Researcher: The target is flavin reductase from Glycomyces buryatensis.

Target sequence: MKETGILTDTTETLENGHAIRSALTQLPRSVAVVSCSHRDVVNGLTVSTLSCPTYEPPRLAASIRRGSSTLASIKLAEMFDVHLLRDDQLDIADDCAGDAPSMHRALKAIYSATEADYLARFRCSFESVTPVGDYELIIGLITDASVGVGQPLLRYGKRFVGVGSSIIE

Starting minibinder: EDIDDLVIIAFQFLNKYFDFNNDFYDDDFDGKGKGKKKKITKKDFKDFLKKVQKKFKKVDEIDDIIEYFEDFYDIIKYQ

Predicted structure:
């Protein structure tokens, strides 16, 4: 009964960490590719941290891990694109989180695609980056956008899901 | 094409040193896709650029792409 603080604190910390992560899986997230094409080089990554923090002017935000090569490419290009993925595009999501050949192939396909090929596309001018722990929160002003056809790819409960039936009444 | 191969090889090399990770899945960590990597040294990066320039010397865009990765290094070093 003499090991009071350390063992108790460690056990509570582990249980609290599991509870927080479990609760976070209940936050539904869009799945998107953040990318840029600059001086014949494409780079990008899949994100699930996309948000729209302001509408006037319209802005997008995403969290990207510190030291990301994509973040360096975005700063160099001073712009980025965001492609919202459809529920039939999990392979693109995986490729843009994968190795260099897979990512390059997926990004080249993205940049040869038409507006109808993705749920939505945004072009952003890079505005700022703010450190948040081990991440960088990037902000871009939306300068162009288009909407395609289809249903969104979502991340929920550690699963990839689509949109179900509407809640109709 | 030769530019596609160039860019793929460049990022394959850089993947040894930079973190392409994201927390997209929020599942159990996949050590290969989410492993932390050491930062590349200035010497290693310049040696990389010399190798790329030699290998792809016939690509018309090679000087522009070398300049891209020089500028890239100046940025990623800051991060």
């Amino acid at each position: 009964m003499k090991e009071t603080g350390i063992l108790t604190d460690t056990t509570e910390t582990l249980e609290n960490g599991h509870a927080i992560r479990s609760a976070l899986t209940q936050l539904p997230r869009s799945v998107a590719v953040v990318s840029c094409s600059h001086r014949d080089v494409v780079n990008g990554l899949t994100v699930s941290t996309l948000s729209c923090p302001t509408y006037e002017p319209p802005r997008l935000a995403a969290s990207i891990r510190r030291g990301s090569s994509t973040l360096a490419s975005i700063k160099l290009a001073e712009m980025f694109d965001v492609h919202l993925l459809r529920d039939d595009q999990l392979d693109i999501a995986d490729d843009c989180a994968g190795d260099a050949p897979s990512m390059h192939r997926a990004l080249k396909a993205i940049y040869s695609a038409t507006e109808a090929d993705y749920l939505a596309r945004f072009r952003c001018s890079f505005e700022s980056v703010t450190p948040v722990g081990d991440y960088e929160l990037i902000i871009g002003l939306i300068t162009d956008a288009s909407v395609g056809v289809g249903q969104p790819l979502l991340r929920y409960g550690k699963r990839f899901v689509g949109v179900g039936s509407s809640i109709i009444e | 094409e030769d530019i596609d191969d160039l860019v793929i090889i460049a990022f394959q090399f850089l993947n040894k040193y930079f973190d392409f990770n994201n927390d997209f899945y929020d599942d159990d960590f996949d050590g290969k896709g989410k492993g932390k990597k050491k930062k590349i040294t200035k010497k290693d990066f310049k040696d990389f650029l010399k190798k790329v320039q030699k290998k792809f010397k016939k690509v018309d865009e090679i000087d522009d792409i070398i300049e891209y990765f020089e500028d890239f290094y100046d940025i990623i070093k800051y991060q």

Modeller: All structures and effects on binding here are computed, so they are plausible estimates rather than measurements.

Researcher: The first trial changes the binder's aspartate 23 to glutamate and isoleucine 76 to threonine. What happens?

Modeller: It scores far below the start. Loop residue Asp23 forms a salt bridge with target Arg65, but the longer glutamate finds no stable partner. Thr76, in helix 3, only grazes target Ala72, where isoleucine packed, and the binder shifts.

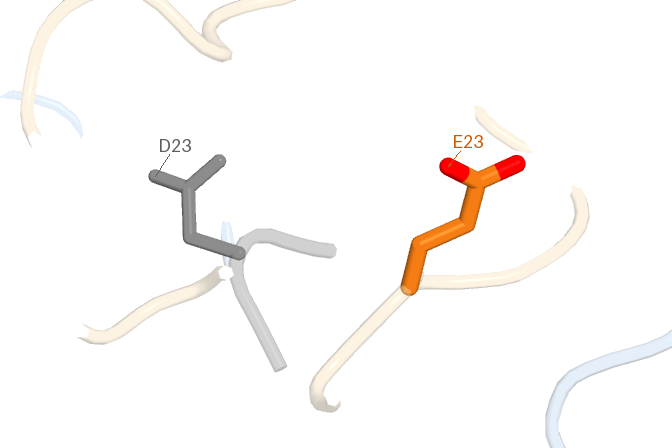
Aspartate 23 to glutamate, with the old side chain gray and the new orange; target residues, blue in other close-ups, are too distant to appear. These views use one predicted model apiece and draw its polar contacts as dashes; a bond that most other predictions lack is treated as absent in the text.

Researcher: What about isoleucine 75 to tyrosine with glutamine 79 to isoleucine?

Modeller: That is a poorer predicted binder than the start. In helix 3, Tyr75 keeps target Lys75 and Leu76 but loses Ala72. At the binder's tip, isoleucine cannot replace glutamine's hydrogen bonds to target Lys75 and the Ser68 and Ala72 backbone.

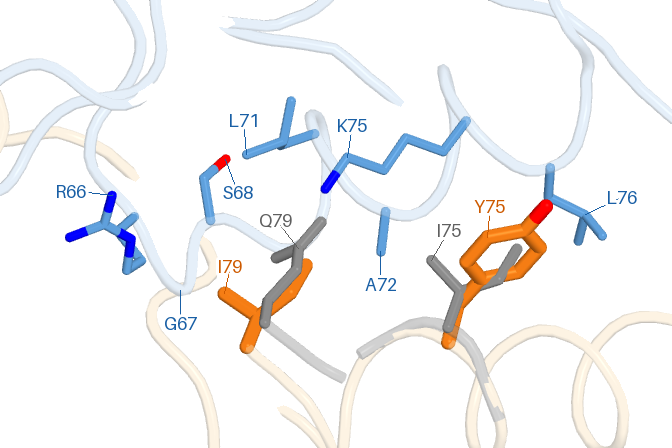
Isoleucine 75 to tyrosine and glutamine 79 to isoleucine, near target Ser68, Ala72 and Lys75.

Researcher: And glutamine 12 to serine with phenylalanine 29 to tyrosine?

Modeller: This scores above the start and becomes the running best. Ser12, in helix 1, gives up most of glutamine's packing on target Ala100 and Pro101. Loop residue Tyr29 rests on target Arg65, where phenylalanine had no lasting contact. The new packing may help, but neither change is isolated.

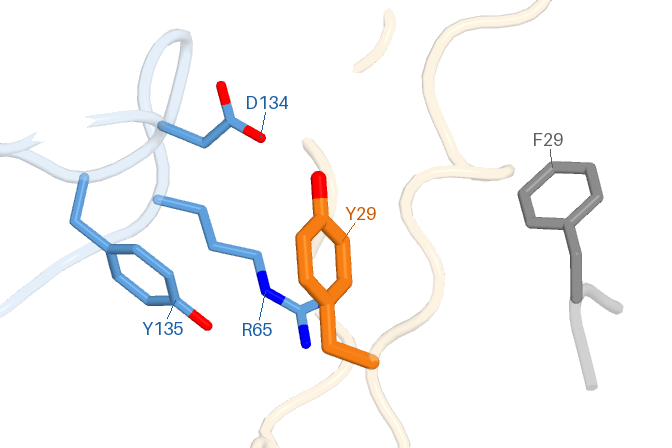
Phenylalanine 29 to tyrosine, beside target Arg65 and Tyr135.

Researcher: From there, phenylalanine 11 to asparagine and tyrosine 68 to phenylalanine?

Modeller: The pair scores far below the running best, with no reliable placement on the target. Phe11 in helix 1 and Tyr68 in helix 3 both cover target Val41, and Tyr68 hydrogen bonds to target Ser73. Losing both a hydrophobic ring and that hydroxyl may undermine the patch.

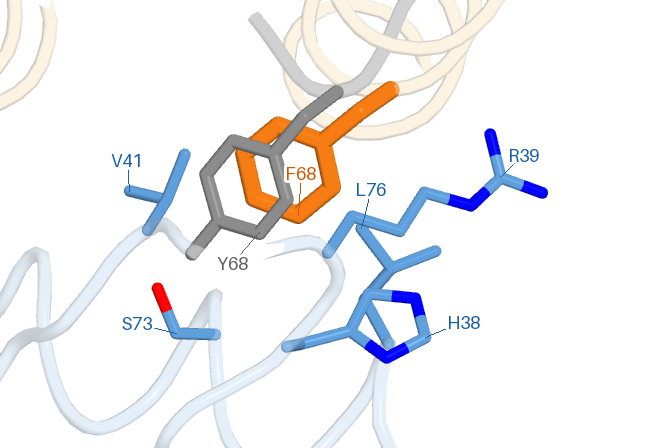
Tyrosine 68 to phenylalanine, near target Val41 and Ser73.

Researcher: How do tyrosine 25 to aspartate and glycine 33 to lysine fare?

Modeller: They score about level with the running best, which stays. In the loop, Tyr25 hydrogen bonds to target Asp94 and lies against Arg155 and Phe160. Aspartate substitutes a salt bridge to Arg155, perhaps an even trade. Position 33 engages nothing either way.

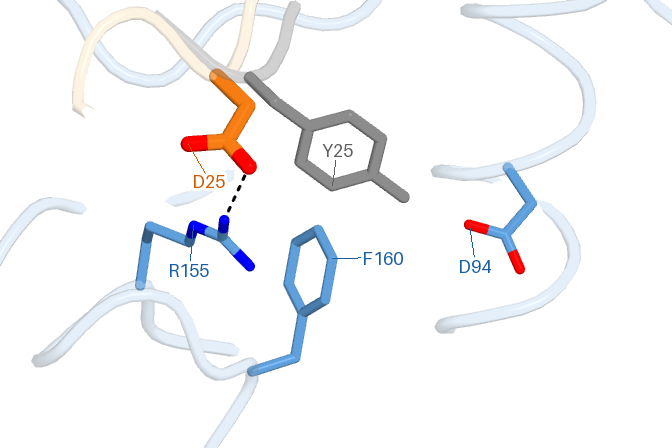
Tyrosine 25 to aspartate, near target Asp94, Arg155 and Phe160.

Researcher: Aspartate 71 to phenylalanine, with glutamine 79 to arginine?

Modeller: The result is a poorer predicted binder than the running best. In helix 3, Phe71 still meets target Leu76 but cannot form aspartate's salt bridge to Arg39. Arg79 loses glutamine's hold on the target loop around Ser68.

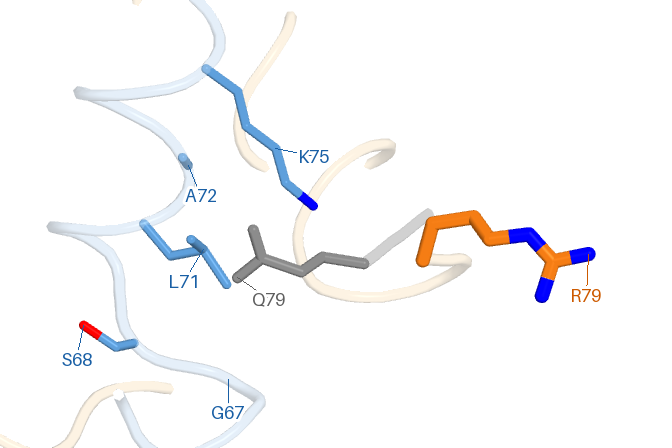
Glutamine 79 to arginine, near target Gly67 and Ser68.

Researcher: Take serine 12 to tyrosine and aspartate 26 to methionine.

Modeller: That scores well below the running best. Tyr12 finds no consistent contact. Loop residue Asp26 pairs with target Arg65 and hydrogen bonds to Tyr135, whereas methionine merely packs on Thr49 and Tyr135. This polar pocket may prefer an acid.

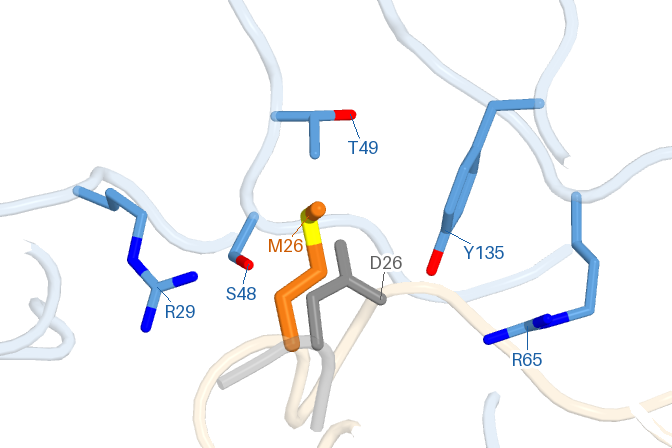
Aspartate 26 to methionine, near target Thr49, Arg65 and Tyr135.

Researcher: What of aspartate 30 to tyrosine and isoleucine 75 to valine?

Modeller: Predicted binding is essentially unchanged, so neither is kept. Unlike aspartate, Tyr30 reaches from the loop to target Asp94, Ala97 and Phe160. However, binder Tyr25 loses its hydrogen bond to Asp94, and the shorter Val75 misses target Leu76. Gains and losses may cancel.

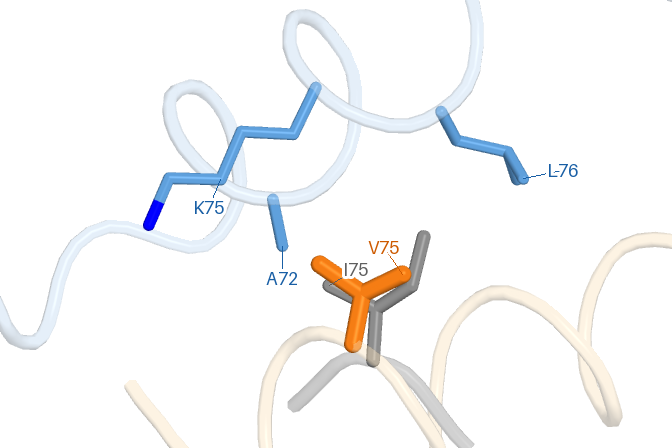
Isoleucine 75 to valine, facing target Ala72, Lys75 and Leu76.

Researcher: Suppose aspartate 23 and aspartate 71 both go to tryptophan.

Modeller: That makes a much poorer predicted binder than the running best, with an uncertain pose. Asp23 only brushes target Arg65 here, while Asp71 pairs with target Arg39. Bulky, neutral rings probably suit these charged surroundings badly.

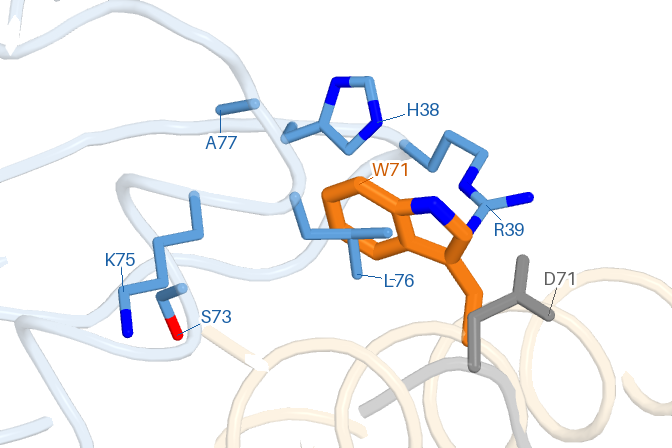
Aspartate 71 to tryptophan, overlaid on the earlier pose near target Arg39 and Leu76.

Researcher: And tyrosine 25 to asparagine with tyrosine 68 to phenylalanine?

Modeller: This trial scores below the running best. Asn25 makes neither tyrosine's contacts nor the salt bridge that aspartate managed. Phe68 keeps its packing on target His38, Arg39, Val41 and Leu76 but lacks the hydroxyl that bonds to Ser73. Either loss could matter.

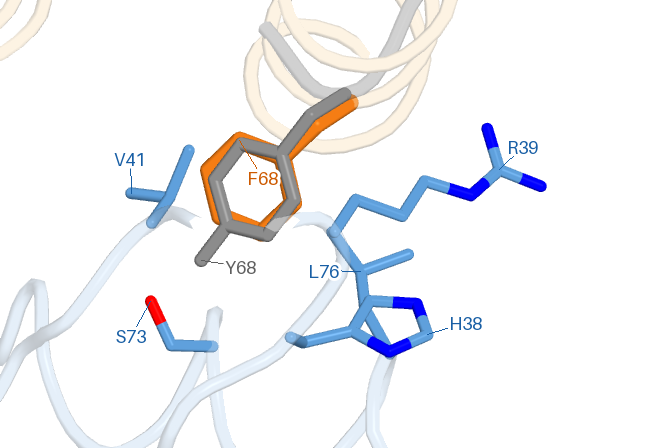
Tyrosine 68 to phenylalanine, among target His38, Arg39, Val41, Ser73 and Leu76.

Researcher: Asparagine 21 to glutamine, plus phenylalanine 69 to tyrosine?

Modeller: They score far below the running best, and no dependable pose emerges. Loop residue Asn21 leans on target Arg65, and Phe69 in helix 3 on target Val41. A hydroxyl might fit poorly beside valine, but the contacts don't explain so large a drop.

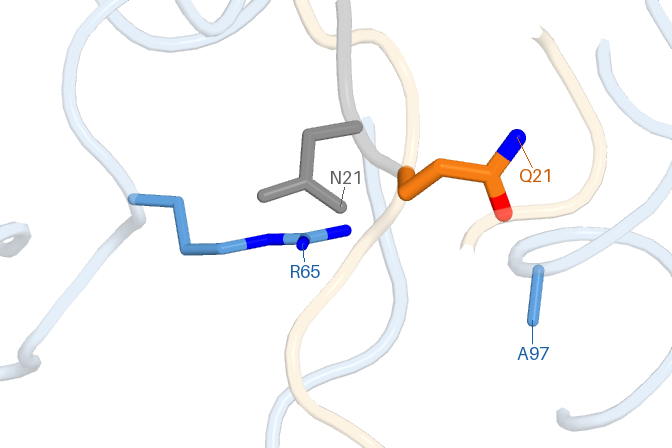
Asparagine 21 to glutamine, near target Arg65 and Ala97.

Researcher: How about phenylalanine 20 to serine and aspartate 26 to arginine?

Modeller: Against the running best, it is a far poorer predicted binder, and its placement is unclear. Serine removes the loop ring that sits on target Ser69. Arg26 puts a positive charge where aspartate paired with target Arg65, which likely causes repulsion.

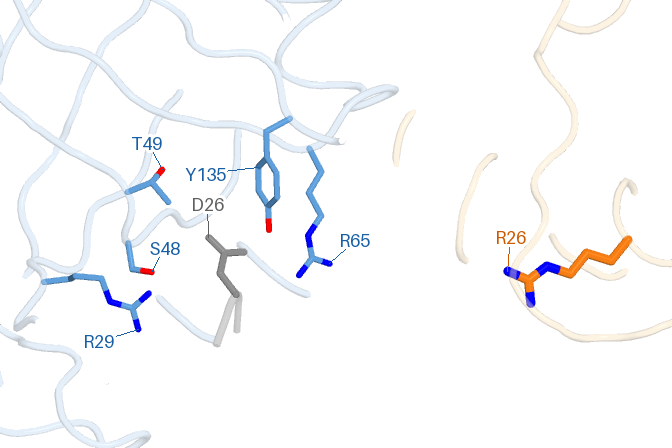
Aspartate 26 to arginine, overlaid on the earlier pose near target Arg29 and Arg65.

Researcher: Phenylalanine 20 to isoleucine, with phenylalanine 72 to methionine?

Modeller: These score far below the running best. Ile20 drops away from target Ser69. In helix 3, Phe72 spans target Ser69, Ala72 and Ser73, but methionine retains only Ser69. Binder Asp4 also loses target His104, suggesting a wider loosening.

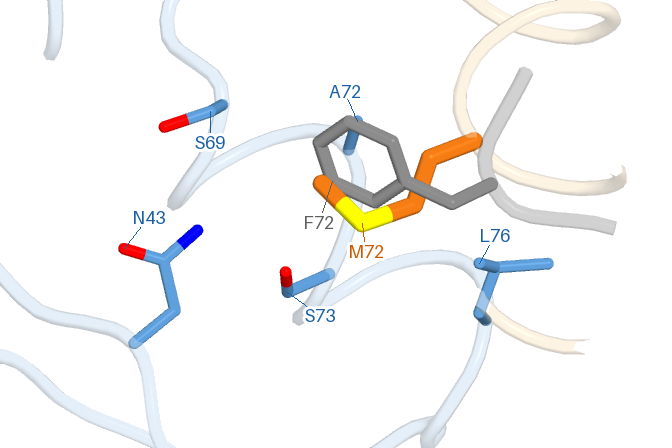
Phenylalanine 72 to methionine, facing target Ser69, Ala72 and Ser73.

Researcher: And serine 12 to methionine with phenylalanine 72 to threonine?

Modeller: The design scores well below the running best. Met12 gains packing on target Pro101, but Thr72 holds only target Ala72. Threonine may offer too little hydrophobic surface for that helix face.

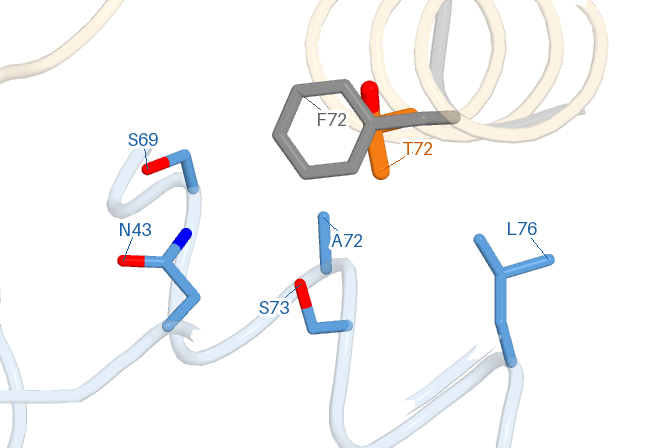
Phenylalanine 72 to threonine, near target Ser69 and Ala72.

Researcher: What comes of aspartate 19 to proline and phenylalanine 72 to isoleucine?

Modeller: It is a better predicted binder and takes over as the running best. Asp19 only skims target Gly67, and proline has no stable contact, though it may stiffen the loop. Ile72 covers both target Ser69 and Ala72, unlike methionine or threonine. Binder Glu61 no longer crowds the like-charged target Asp40, although Asp71 loses its salt bridge to target Arg39. Credit can't be assigned to either change alone.

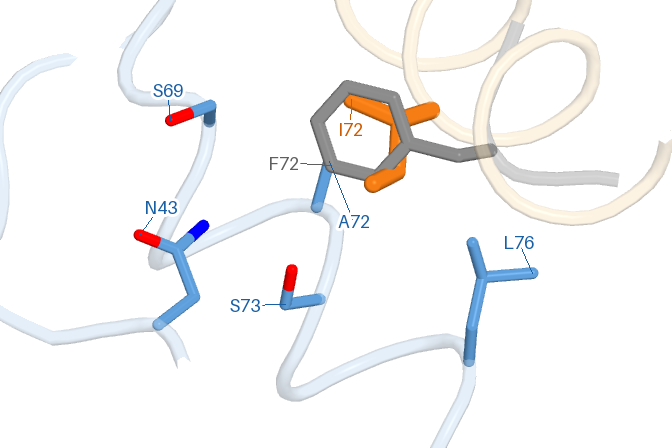
Phenylalanine 72 to isoleucine, against target Ser69 and Ala72.

Researcher: On that design, phenylalanine 11 to leucine and phenylalanine 20 to asparagine?

Modeller: They score roughly even with the running best and aren't carried forward. Leu11 makes only glancing contacts, losing the ring's packing on target Val41. Asn20 trades packing on target Arg65 and Gly67 for hydrogen bonds to Asn43, Ser68 and Thr70, which may compensate.

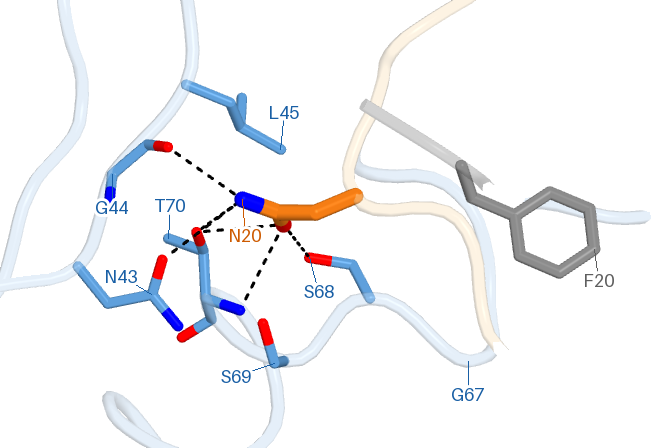
Phenylalanine 20 to asparagine, among target Asn43, Ser68 and Thr70.

Researcher: Leucine 14 to phenylalanine, with glutamine 79 to aspartate?

Modeller: That scores below the running best. In helix 1, Phe14 packs on target Ser69, which leucine hardly reaches, but binder Phe11 loses that contact. Asp79 stays against target Arg66 while bringing negative charge near Glu136, a plausible cost.

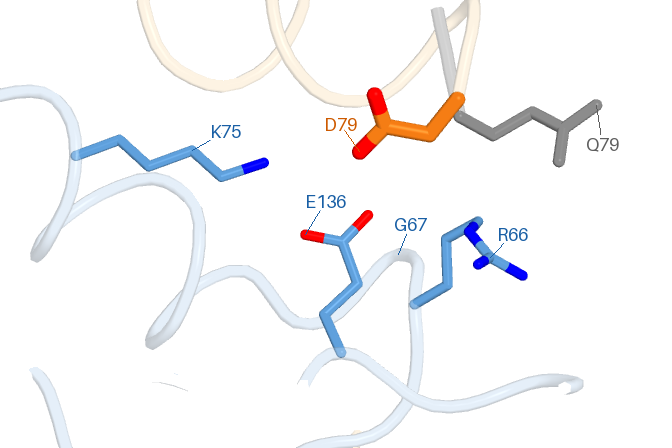
Glutamine 79 to aspartate, near target Arg66 and Glu136.

Researcher: And valine 7 to isoleucine with aspartate 30 to tyrosine?

Modeller: It scores much the same as the running best, which stands. In helix 1, Ile7 meets target Val41 and His104 just as valine does. Tyr30 again hydrogen bonds to target Asp94, but contacts with target Arg39 and Asp40 slip elsewhere.

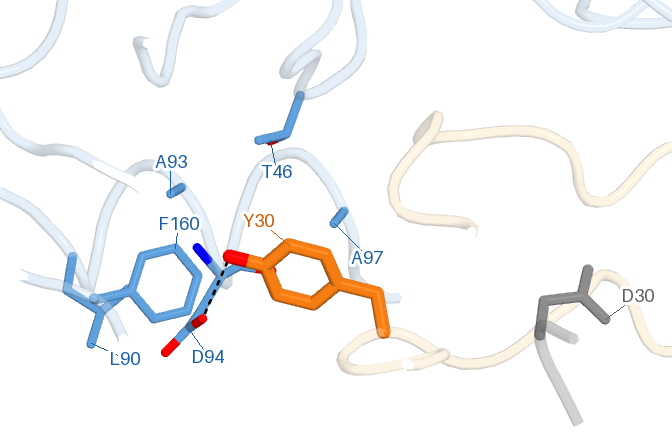
Aspartate 30 to tyrosine, near target Ala93, Asp94 and Ala97.

Researcher: Which design is best overall?

Modeller: The one carrying glutamine 12 to serine, aspartate 19 to proline, phenylalanine 29 to tyrosine and phenylalanine 72 to isoleucine. It scores above the start, with a confidently modelled interface.

Its sequence: EDIDDLVIIAFSFLNKYFPFNNDFYDDDYDGKGKGKKKKITKKDFKDFLKKVQKKFKKVDEIDDIIEYFEDIYDIIKYQ

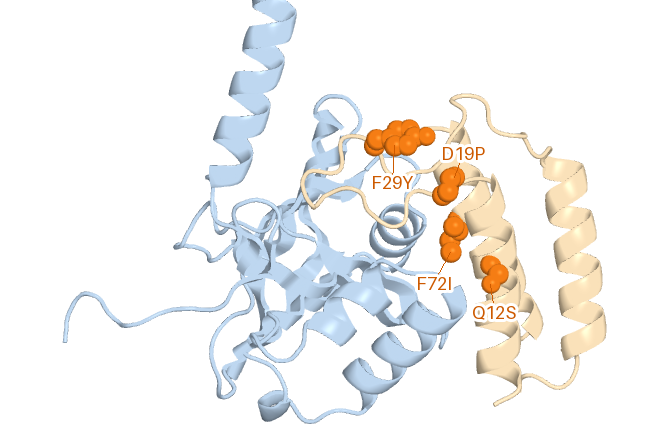
The final complex, with the target pale blue, the binder pale orange and the changed side chains as orange spheres.

Researcher: So what does this target want from a binder?

Modeller: Every trial pairs changes, so these preferences are inferred. The predictions favor hydrophobic cover for target Val41 from binder Val7, Phe11, Ile65, Tyr68 and Phe69, with Tyr68's hydroxyl reaching target Ser73. Branched hydrophobic side chains at binder positions 72, 75 and 76 suit the target helix around Ala72, while binder Phe24 covers target Thr46 to Ser48.

They also favor acids facing the target's basic residues: Asp4 at Lys108, Asp23 at Arg65, Asp26 at Arg29 and Glu67 at Arg39. Binder position 20 appears to accept a ring or a hydrogen-bonding asparagine, and position 25 a tyrosine or aspartate. Serine at 12 and glutamine at 79 are worth keeping.

The predictions argue against replacing Asp23 or Asp26, putting a ring at 71, removing Tyr68's hydroxyl, or using methionine or threonine at 72. Extra contacts, like Tyr30's, bring no predicted gain when others are lost alongside them.